# A helical minibinder against bacterial thioredoxin peroxidase

The starting design is a 67-residue minibinder that lays two helices and part of their connecting loop against a bacterial thioredoxin peroxidase. All structures and binding outcomes here come from computational prediction; none is measured experimentally.

Target: MLKKGSIAPDFELKATPDQNIKLKDFLGKNVILAFYPADWSPVCSDQMALYNEMLKYFTKHNAQIFGVSVDSSWCHLAFQQDRKLHFPLLADFEPKGEISKAYGVYDEEAGESKRALFVIDKEGKIAWSYLSPKGINPGADGILDALEELK

Starting design: SERAEIRELIASLKRFLVAVKNAPFPEPPVGPVPESSEWSPRGNRRQRAILVAQIKRLIARFERKLQ

A model of the two together, with the target as the first chain:
């Protein structure tokens, strides 16, 4: 996986079926990327719910969070609406896992993204990254530590 | 104020903690789920314990900021 000091690979991914997000458009803000295997799974659901609770604190640190998985944009939209998530979920769908591979967090055997976190600073450089053990929700503490250090 | 925002976040996290502790566990739609599965009865209990611990640590973190 990519480590602190690397330039974050750029991307353009669907946030909804009709709206795209480009990473480069967020230069000047901190960006949190939360790579996860799949919508609806219990671990991913718990992880996303926790981040949803933390949104105001992320915003206080000039940070935008994005979830990233290989699910389609329609799947993300349904999950986002059902769980009332107030941050975008990006579709690393076609080519499958292309962005997960660029960040070094694609699980070739599972055909899904691994559970991984990146904090990207205002210049587009990875300030912190973490690969979670399989089946373990990485939580928010590392994200908070990285954002507070970047102050 | 920053202190008021932190107190509000702590209150929100405490409400979330109660909701998580009281949530029902899902029932599988077909037969028993393999014991190694993250959504088996054991897997569900393990993941809830992890989330509960994470919420408690965050609450403590923000309470320390008020010290």
């Amino acid at each position: 996986m990519l480590k602190k000091g690397s330039i974050a690979p750029d991307f353009e991914l669907k946030a909804t079926p009709d709206q795209n997000i480009k990473l480069k458009d967020f230069l000047g803000k901190n960006v949190i990327l939360a790579f996860y295997p799949a919508d609806w799974s219990p671990v991913c659901s718990d992880q996303m719910a926790l981040y949803n609770e933390m949104l105001k604190y992320f915003t206080k640190h000039n940070a935008q969070i994005f979830g990233v998985s290989v699910d389609s944009s329609w799947c993300h939209l349904a999950f986002q609406q059902d769980r009332k998530l107030h941050f975008p979920l990006l579709a690393d769908f076609e080519p499958k896992g292309e962005i997960s591979k660029a960040y070094g967090v694609y699980d070739e055997e599972a055909g899904e993204s691994k559970r991984a976190l990146f904090v990207i600073d205002k210049e587009g450089k990875i300030a912190w990254s973490y690969l979670s053990p399989k089946g373990i929700n990485p939580g928010a503490d590392g994200i908070l530590d990285a954002l507070e250090e970047l102050k | 104020s920053e202190r008021a925002e932190i107190r509000e976040l702590i209150a929100s996290l405490k409400r979330f903690l109660v909701a998580v502790k009281n949530a029902p566990f899902p029932e599988p739609p077909v037969g028993p789920v393999p014991e190694s599965s993250e959504w088996s009865p054991r897997g569900n209990r393990r993941q809830r314990a992890i989330l509960v611990a994470q919420i408690k640590r965050l609450i403590a973190r923000f309470e320390r900021k008020l010290q």

The binder's first helix follows the target helix bearing E53, M54, Y57 and K60, and its loop meets target P42 and V43. Its second helix runs from target V43, past the N137–A140 loop, to the acidic D141, D145 and E148. Each design is made from and compared with the best so far, called the reference, and only improvements are carried forward.

## The second helix

The first design makes the replacement L58K, at a leucine that rests against target L50 and A140. Predicted binding is far weaker. The lysine contacts target A140 and L144 and forms a salt bridge with D141, but leaves L50. Although some contacts appear elsewhere, binder L9 loses target M54, and binder F16 loses target L50. A salt bridge probably cannot repay the cost of placing a charge among nonpolar side chains.

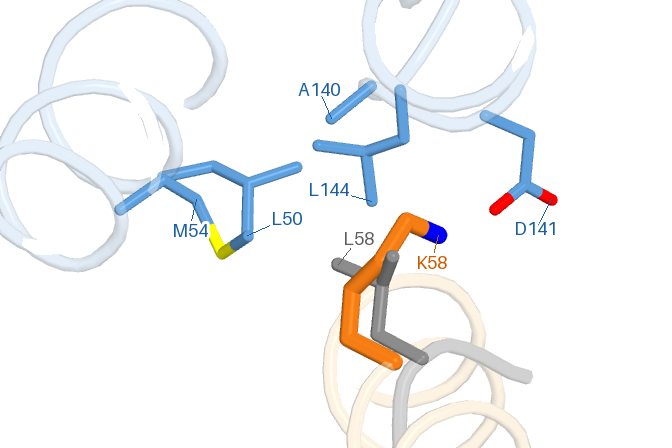
L58K near target L50, M54, A140, D141 and L144, with the old side chain gray, the new one orange and target residues blue. Dashes in these pictures mark polar contacts in a single prediction; the text counts only contacts that most of the models share.

I50T alters a binder residue that only grazes target N137. The replacement is predicted to be tolerated, without gain. Threonine makes the same marginal contact, suggesting that polarity matters little here.

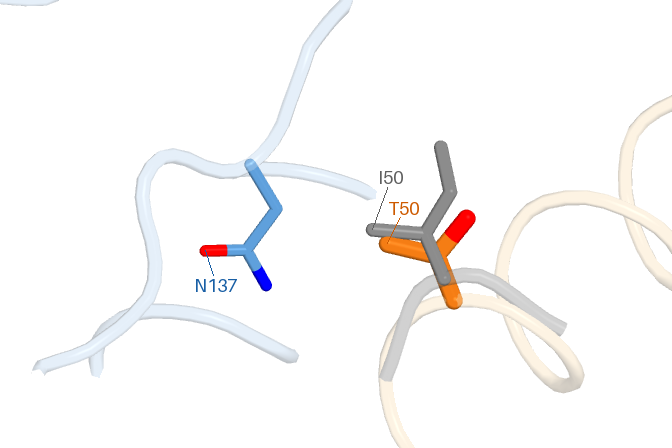
I50T beside target N137.

In F62V, the side chain replaced is an aromatic ring lying against target M54, Y57 and L144. Computed binding goes down. Valine keeps no lasting contact with the target and is probably too short to cover this patch. Binder L13 and K65 pick up target M54 and Y57, respectively, but apparently cannot compensate.

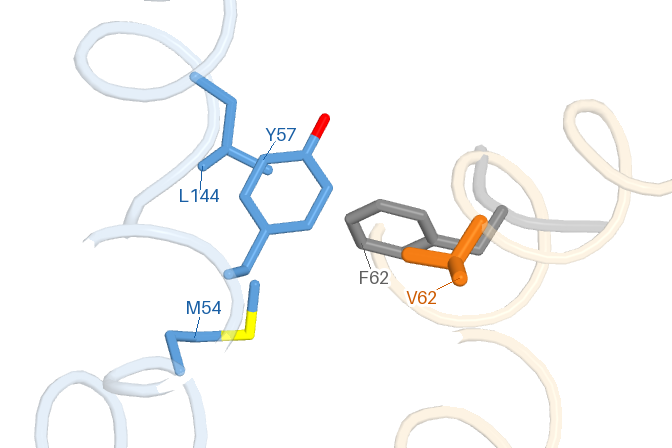
F62V with target M54, Y57 and L144.

I50V shortens the binder isoleucine at the fringe of target N137. The predicted effect is neutral. Valine also just brushes N137, so the missing methyl group seems to contribute little.

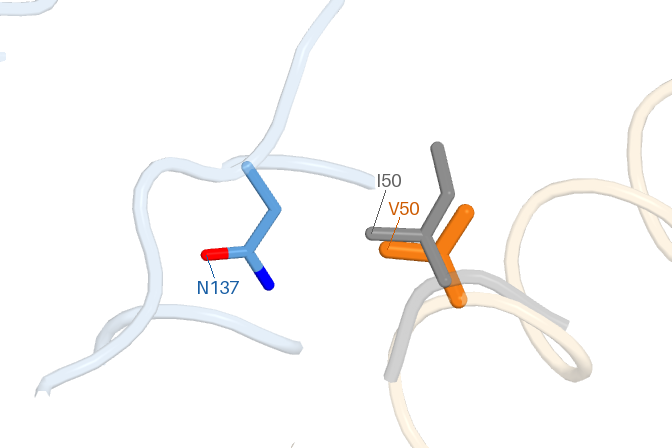
I50V beside target N137.

## The first helix

S12A removes a binder hydroxyl that forms a hydrogen bond with target E53. Predicted binding is about the same. Alanine scarcely reaches E53, and the lost bond may be worth little because water can satisfy the glutamate instead.

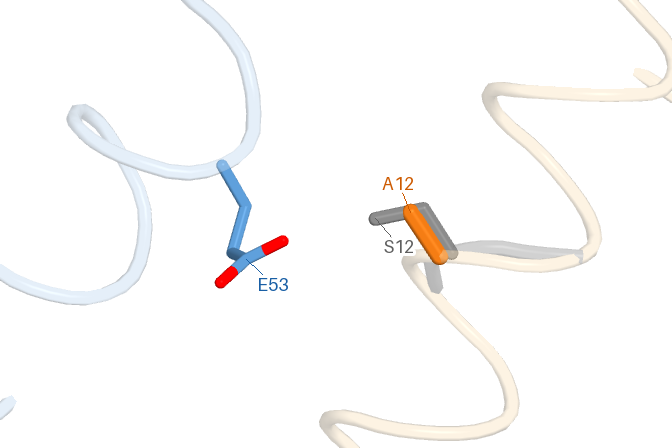
S12A beside target E53.

Binder L13 has only glancing contact with target E53 and M54, and the next design tests L13V. The replacement is computed to be unfavorable. Valine has no consistent target contact, and binder L9 loses its hold on target M54. Leucine may support the surrounding packing, and a β-branched valine is also less suited to a helix.

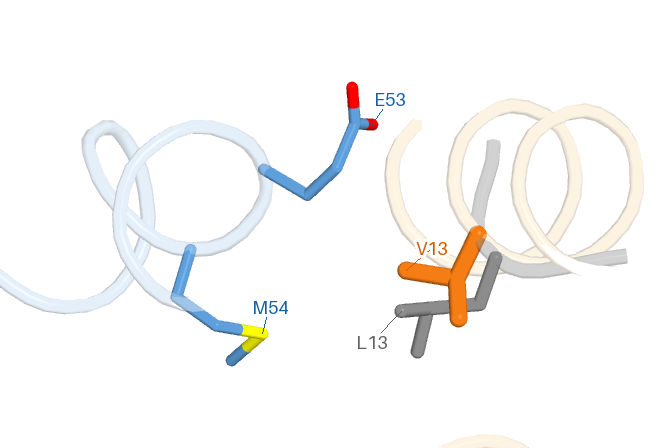
L13V with target E53 and M54.

K14R exchanges positive side chains at a binder position that does not engage the target. Computed binding holds level. Arginine finds no steady partner either, which plausibly explains the indifference. The starting design is still the reference.

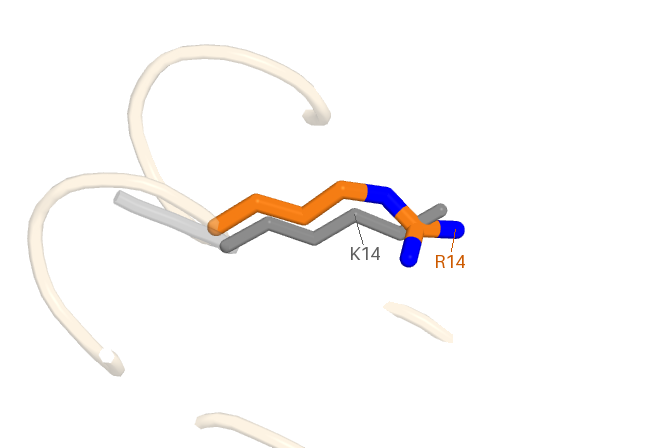
K14R, with no target residue near enough to draw.

## Facing the target's N137–A140 loop

Q54L replaces a second-helix glutamine that lies against target G139 and hydrogen-bonds to both the backbone and side chain of target N137. The replacement is predicted to be advantageous, and this design becomes the reference. Leucine gives up the hydrogen bonds and settles against N137 and G139. It may cover this loop at a lower cost in shedding water than a polar amide does.

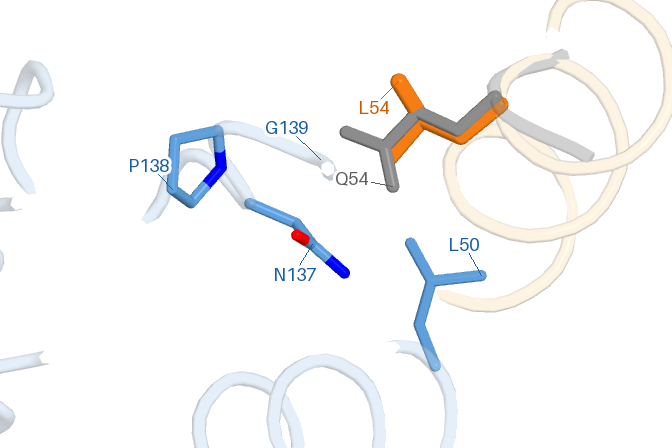
Q54L with target L50, N137, P138 and G139.

The next design combines L51H, L54K and L58Y. In the reference, binder L51 meets target D46, L54 covers target N137 and G139, and L58 touches target L50 and A140. The predicted effect is negative. Histidine and lysine keep their predecessors' partners, while tyrosine also reaches target M54, D141 and L144 and hydrogen-bonds to A140 and D141. Elsewhere, binder R61 loses its salt bridge to target D141, L9 its contact with target M54, and Q47 a hydrogen bond to the target's G135 backbone. Burying polar groups in place of leucines may be costly, but no single replacement can be blamed.

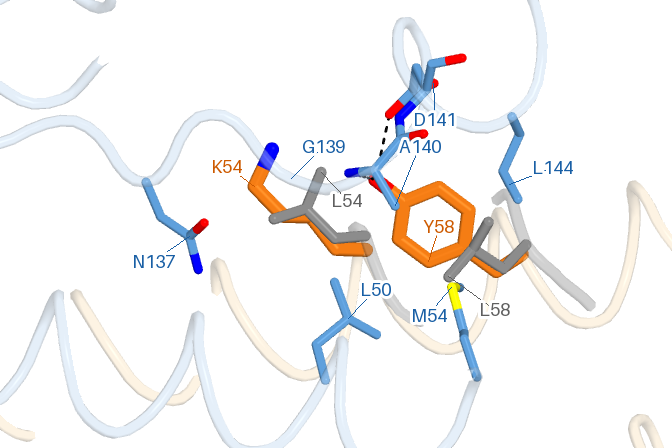
L58Y and L54K with target L50, M54, N137, G139, A140, D141 and L144.

I50T returns, now alongside binder L54, with the isoleucine still skimming target N137. Predicted binding is essentially unchanged. Threonine remains peripheral, and the hydrogen bond from binder Q47 to target G135 disappears at no evident cost.

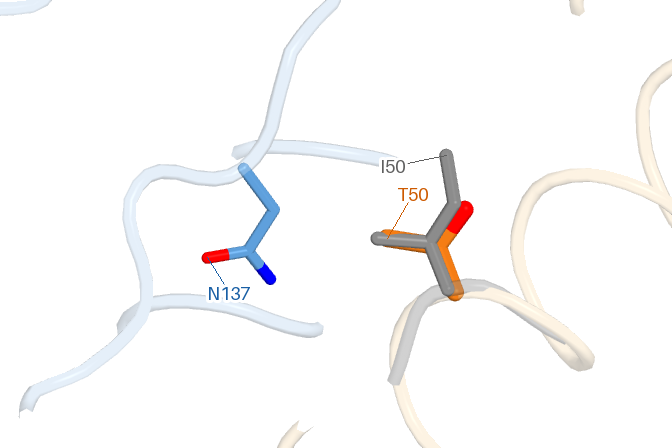
I50T beside target N137.

L54I substitutes an isomer for the binder leucine covering target N137 and G139. It is predicted to be tolerated, and the reference keeps leucine. Isoleucine meets the same residues, suggesting that nonpolar character matters more here than exact branching.

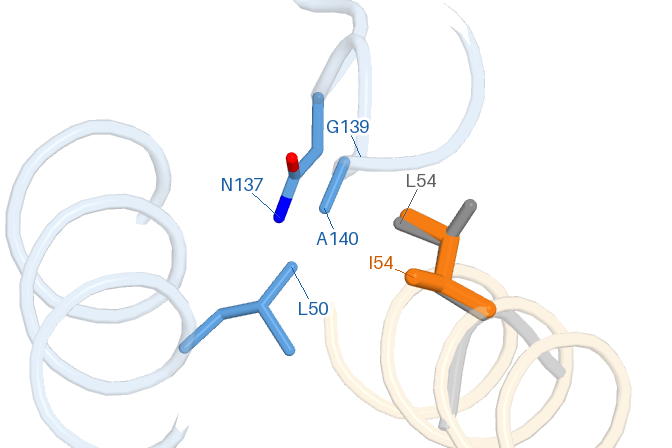
L54I with target L50, N137, G139 and A140.

## Around target P42 and the ends of the interface

Binder Q47, early in the second helix, touches target V43 and hydrogen-bonds to the backbone of target G135. With Q47R, computed binding stays about level. Arginine spreads across target P42, V43 and D46, forming a salt bridge with the last, while binder E38 gains packing and a backbone hydrogen bond at target V43. The cost of ordering and desolvating a long charged side chain may cancel these gains.

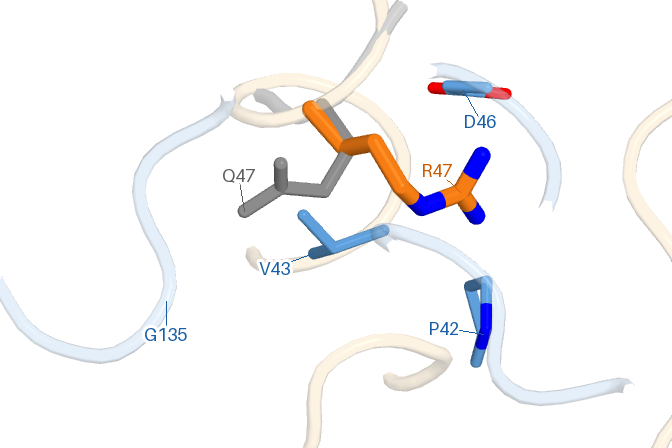
Q47R with target P42, V43, D46 and G135.

Q47T puts a short, branched residue in place of the same glutamine between target V43 and G135. Predicted binding is stronger, and T47 joins L54 in the reference. Threonine lacks the G135 bond but fits against target P42, V43 and D46; binder L51 now reaches target L50, and binder E38 lies against target V43. Since arginine touches the same residues as threonine, the benefit may come from a compact shape that lets the neighbors settle.

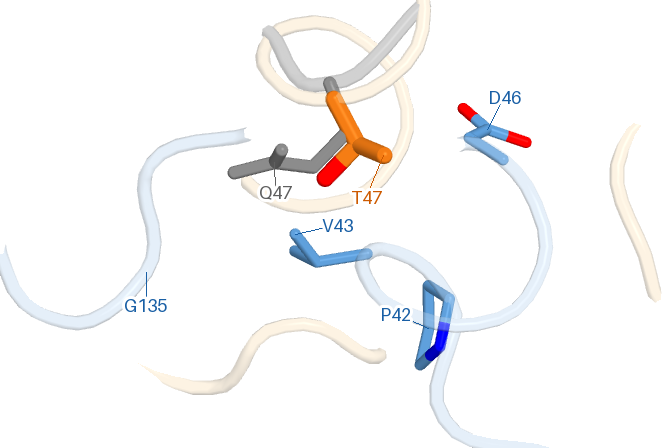
Q47T with target P42, V43, D46 and G135.

E5W, R46E and T47F arrive together. Beforehand, binder E5 in the first helix forms a salt bridge with target K60, while in the second helix R46 skims target G135 and I136, and T47 meets target P42, V43 and D46. The combination is predicted to be damaging. Tryptophan leans on target Y57 and K60 without the salt bridge, and binder E2 loses K60. The new glutamate has no lasting target contact, and phenylalanine keeps P42 and V43 but not D46. Lost charge pairing or a poorer fit at binder position 47 could contribute, though the effects cannot be separated.

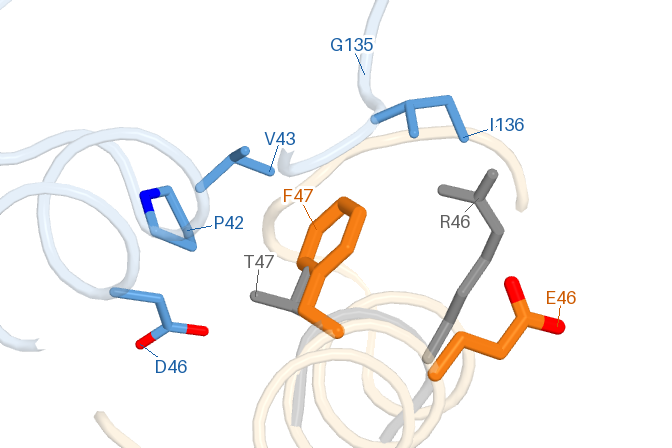
T47F and R46E with target P42, V43, D46, G135 and I136.

Another design combines E5H, L9V and I50V. Binder E5 pairs with target K60, its helix neighbor L9 sits on target M54 and Y57, and I50 brushes target I136 and N137. The predicted effect is neutral, so the reference stands. Histidine contacts target K56, Y57 and K60, binder V9 keeps only Y57, and binder V50 stays marginal. Binder E2 loses target K60, while binder L13 takes up target M54, perhaps making up for the shorter V9.

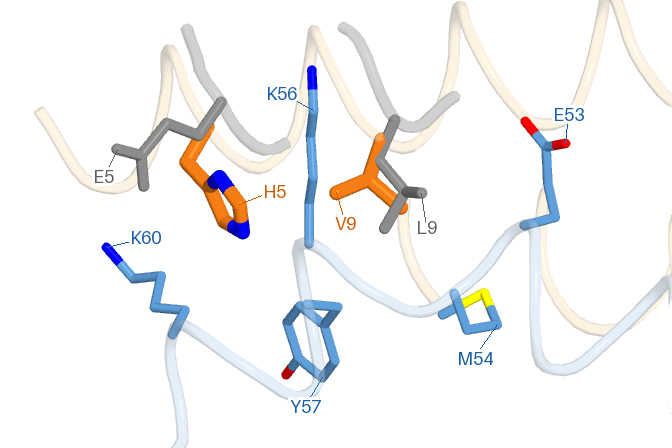
E5H and L9V with target E53, M54, K56, Y57 and K60.

The next replacements are V30P, N44L and R48K. Binder V30 lies in the loop with no regular target partner; in the second helix, N44 just reaches target P42 and R48 just reaches target D46. Computed binding goes up, and all three enter the reference. Leucine now rests on P42, while binder P30 remains out of contact and K48 remains marginal. Binder E38 gains hydrogen bonds to target S41 and the V43 backbone. Nonpolar cover for P42 is a plausible cause, as is a loop stiffened by proline, but neither is tested alone.

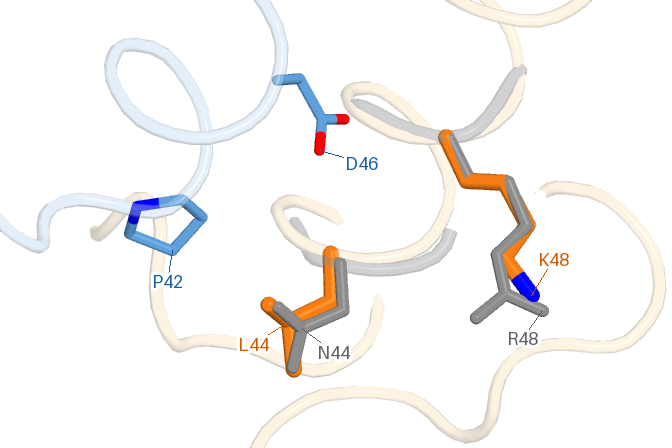
N44L and R48K with target P42 and D46.

S1N changes the binder's first residue, which makes no sustained contact with the target. Predicted binding is much the same, and serine is retained. Asparagine is equally unengaged, as might be expected at a free chain end.

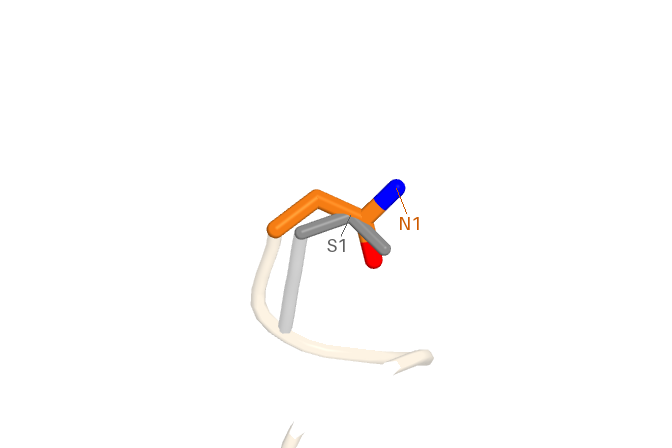
S1N, with no target residue near enough to draw.

## The interface as a whole

The best design carries V30P, N44L, Q47T, R48K and Q54L. Its predicted binding is far stronger than that of the starting design, and its interface is modelled with confidence.

Final design: SERAEIRELIASLKRFLVAVKNAPFPEPPPGPVPESSEWSPRGLRRTKAILVALIKRLIARFERKLQ

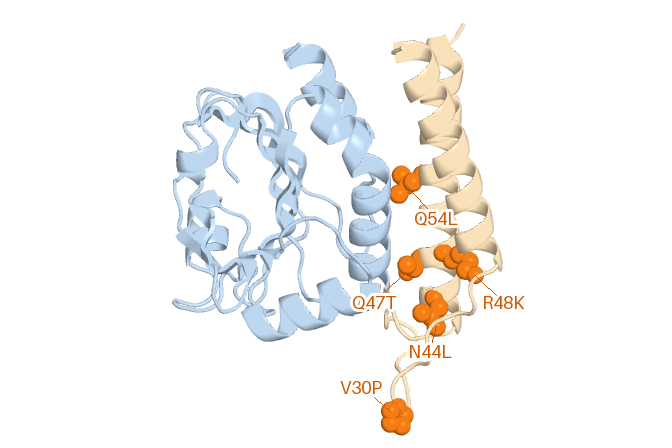
The final complex, with the target pale blue, the binder pale orange and side chains that differ from the start as orange spheres.

The predictions favor a nonpolar center over target L50, M54, Y57 and L144, with leucine at binder position 58, phenylalanine at 62 and a supporting leucine at 13. Binder L9, F16 and L51 complete this surface. They also favor leucine or isoleucine at binder position 54, against target N137 and G139, and a compact threonine at 47, against target P42, V43 and D46. Leucine at binder position 44 may help, though its evidence is shared with other replacements.

Around this center, binder R57, R61 and K65 pair with the target's acidic D141, D145 and E148, and binder E38 hydrogen-bonds to target S41 and V43, although none of these positions is varied. Binder positions 1, 12, 14 and 50 accept modest changes. The predictions argue against lysine at 58, shrinking 13 or 62 to valine, and making 51, 54 and 58 more polar together. On this surface, they reward closely fitted packing more reliably than added hydrogen bonds or salt bridges.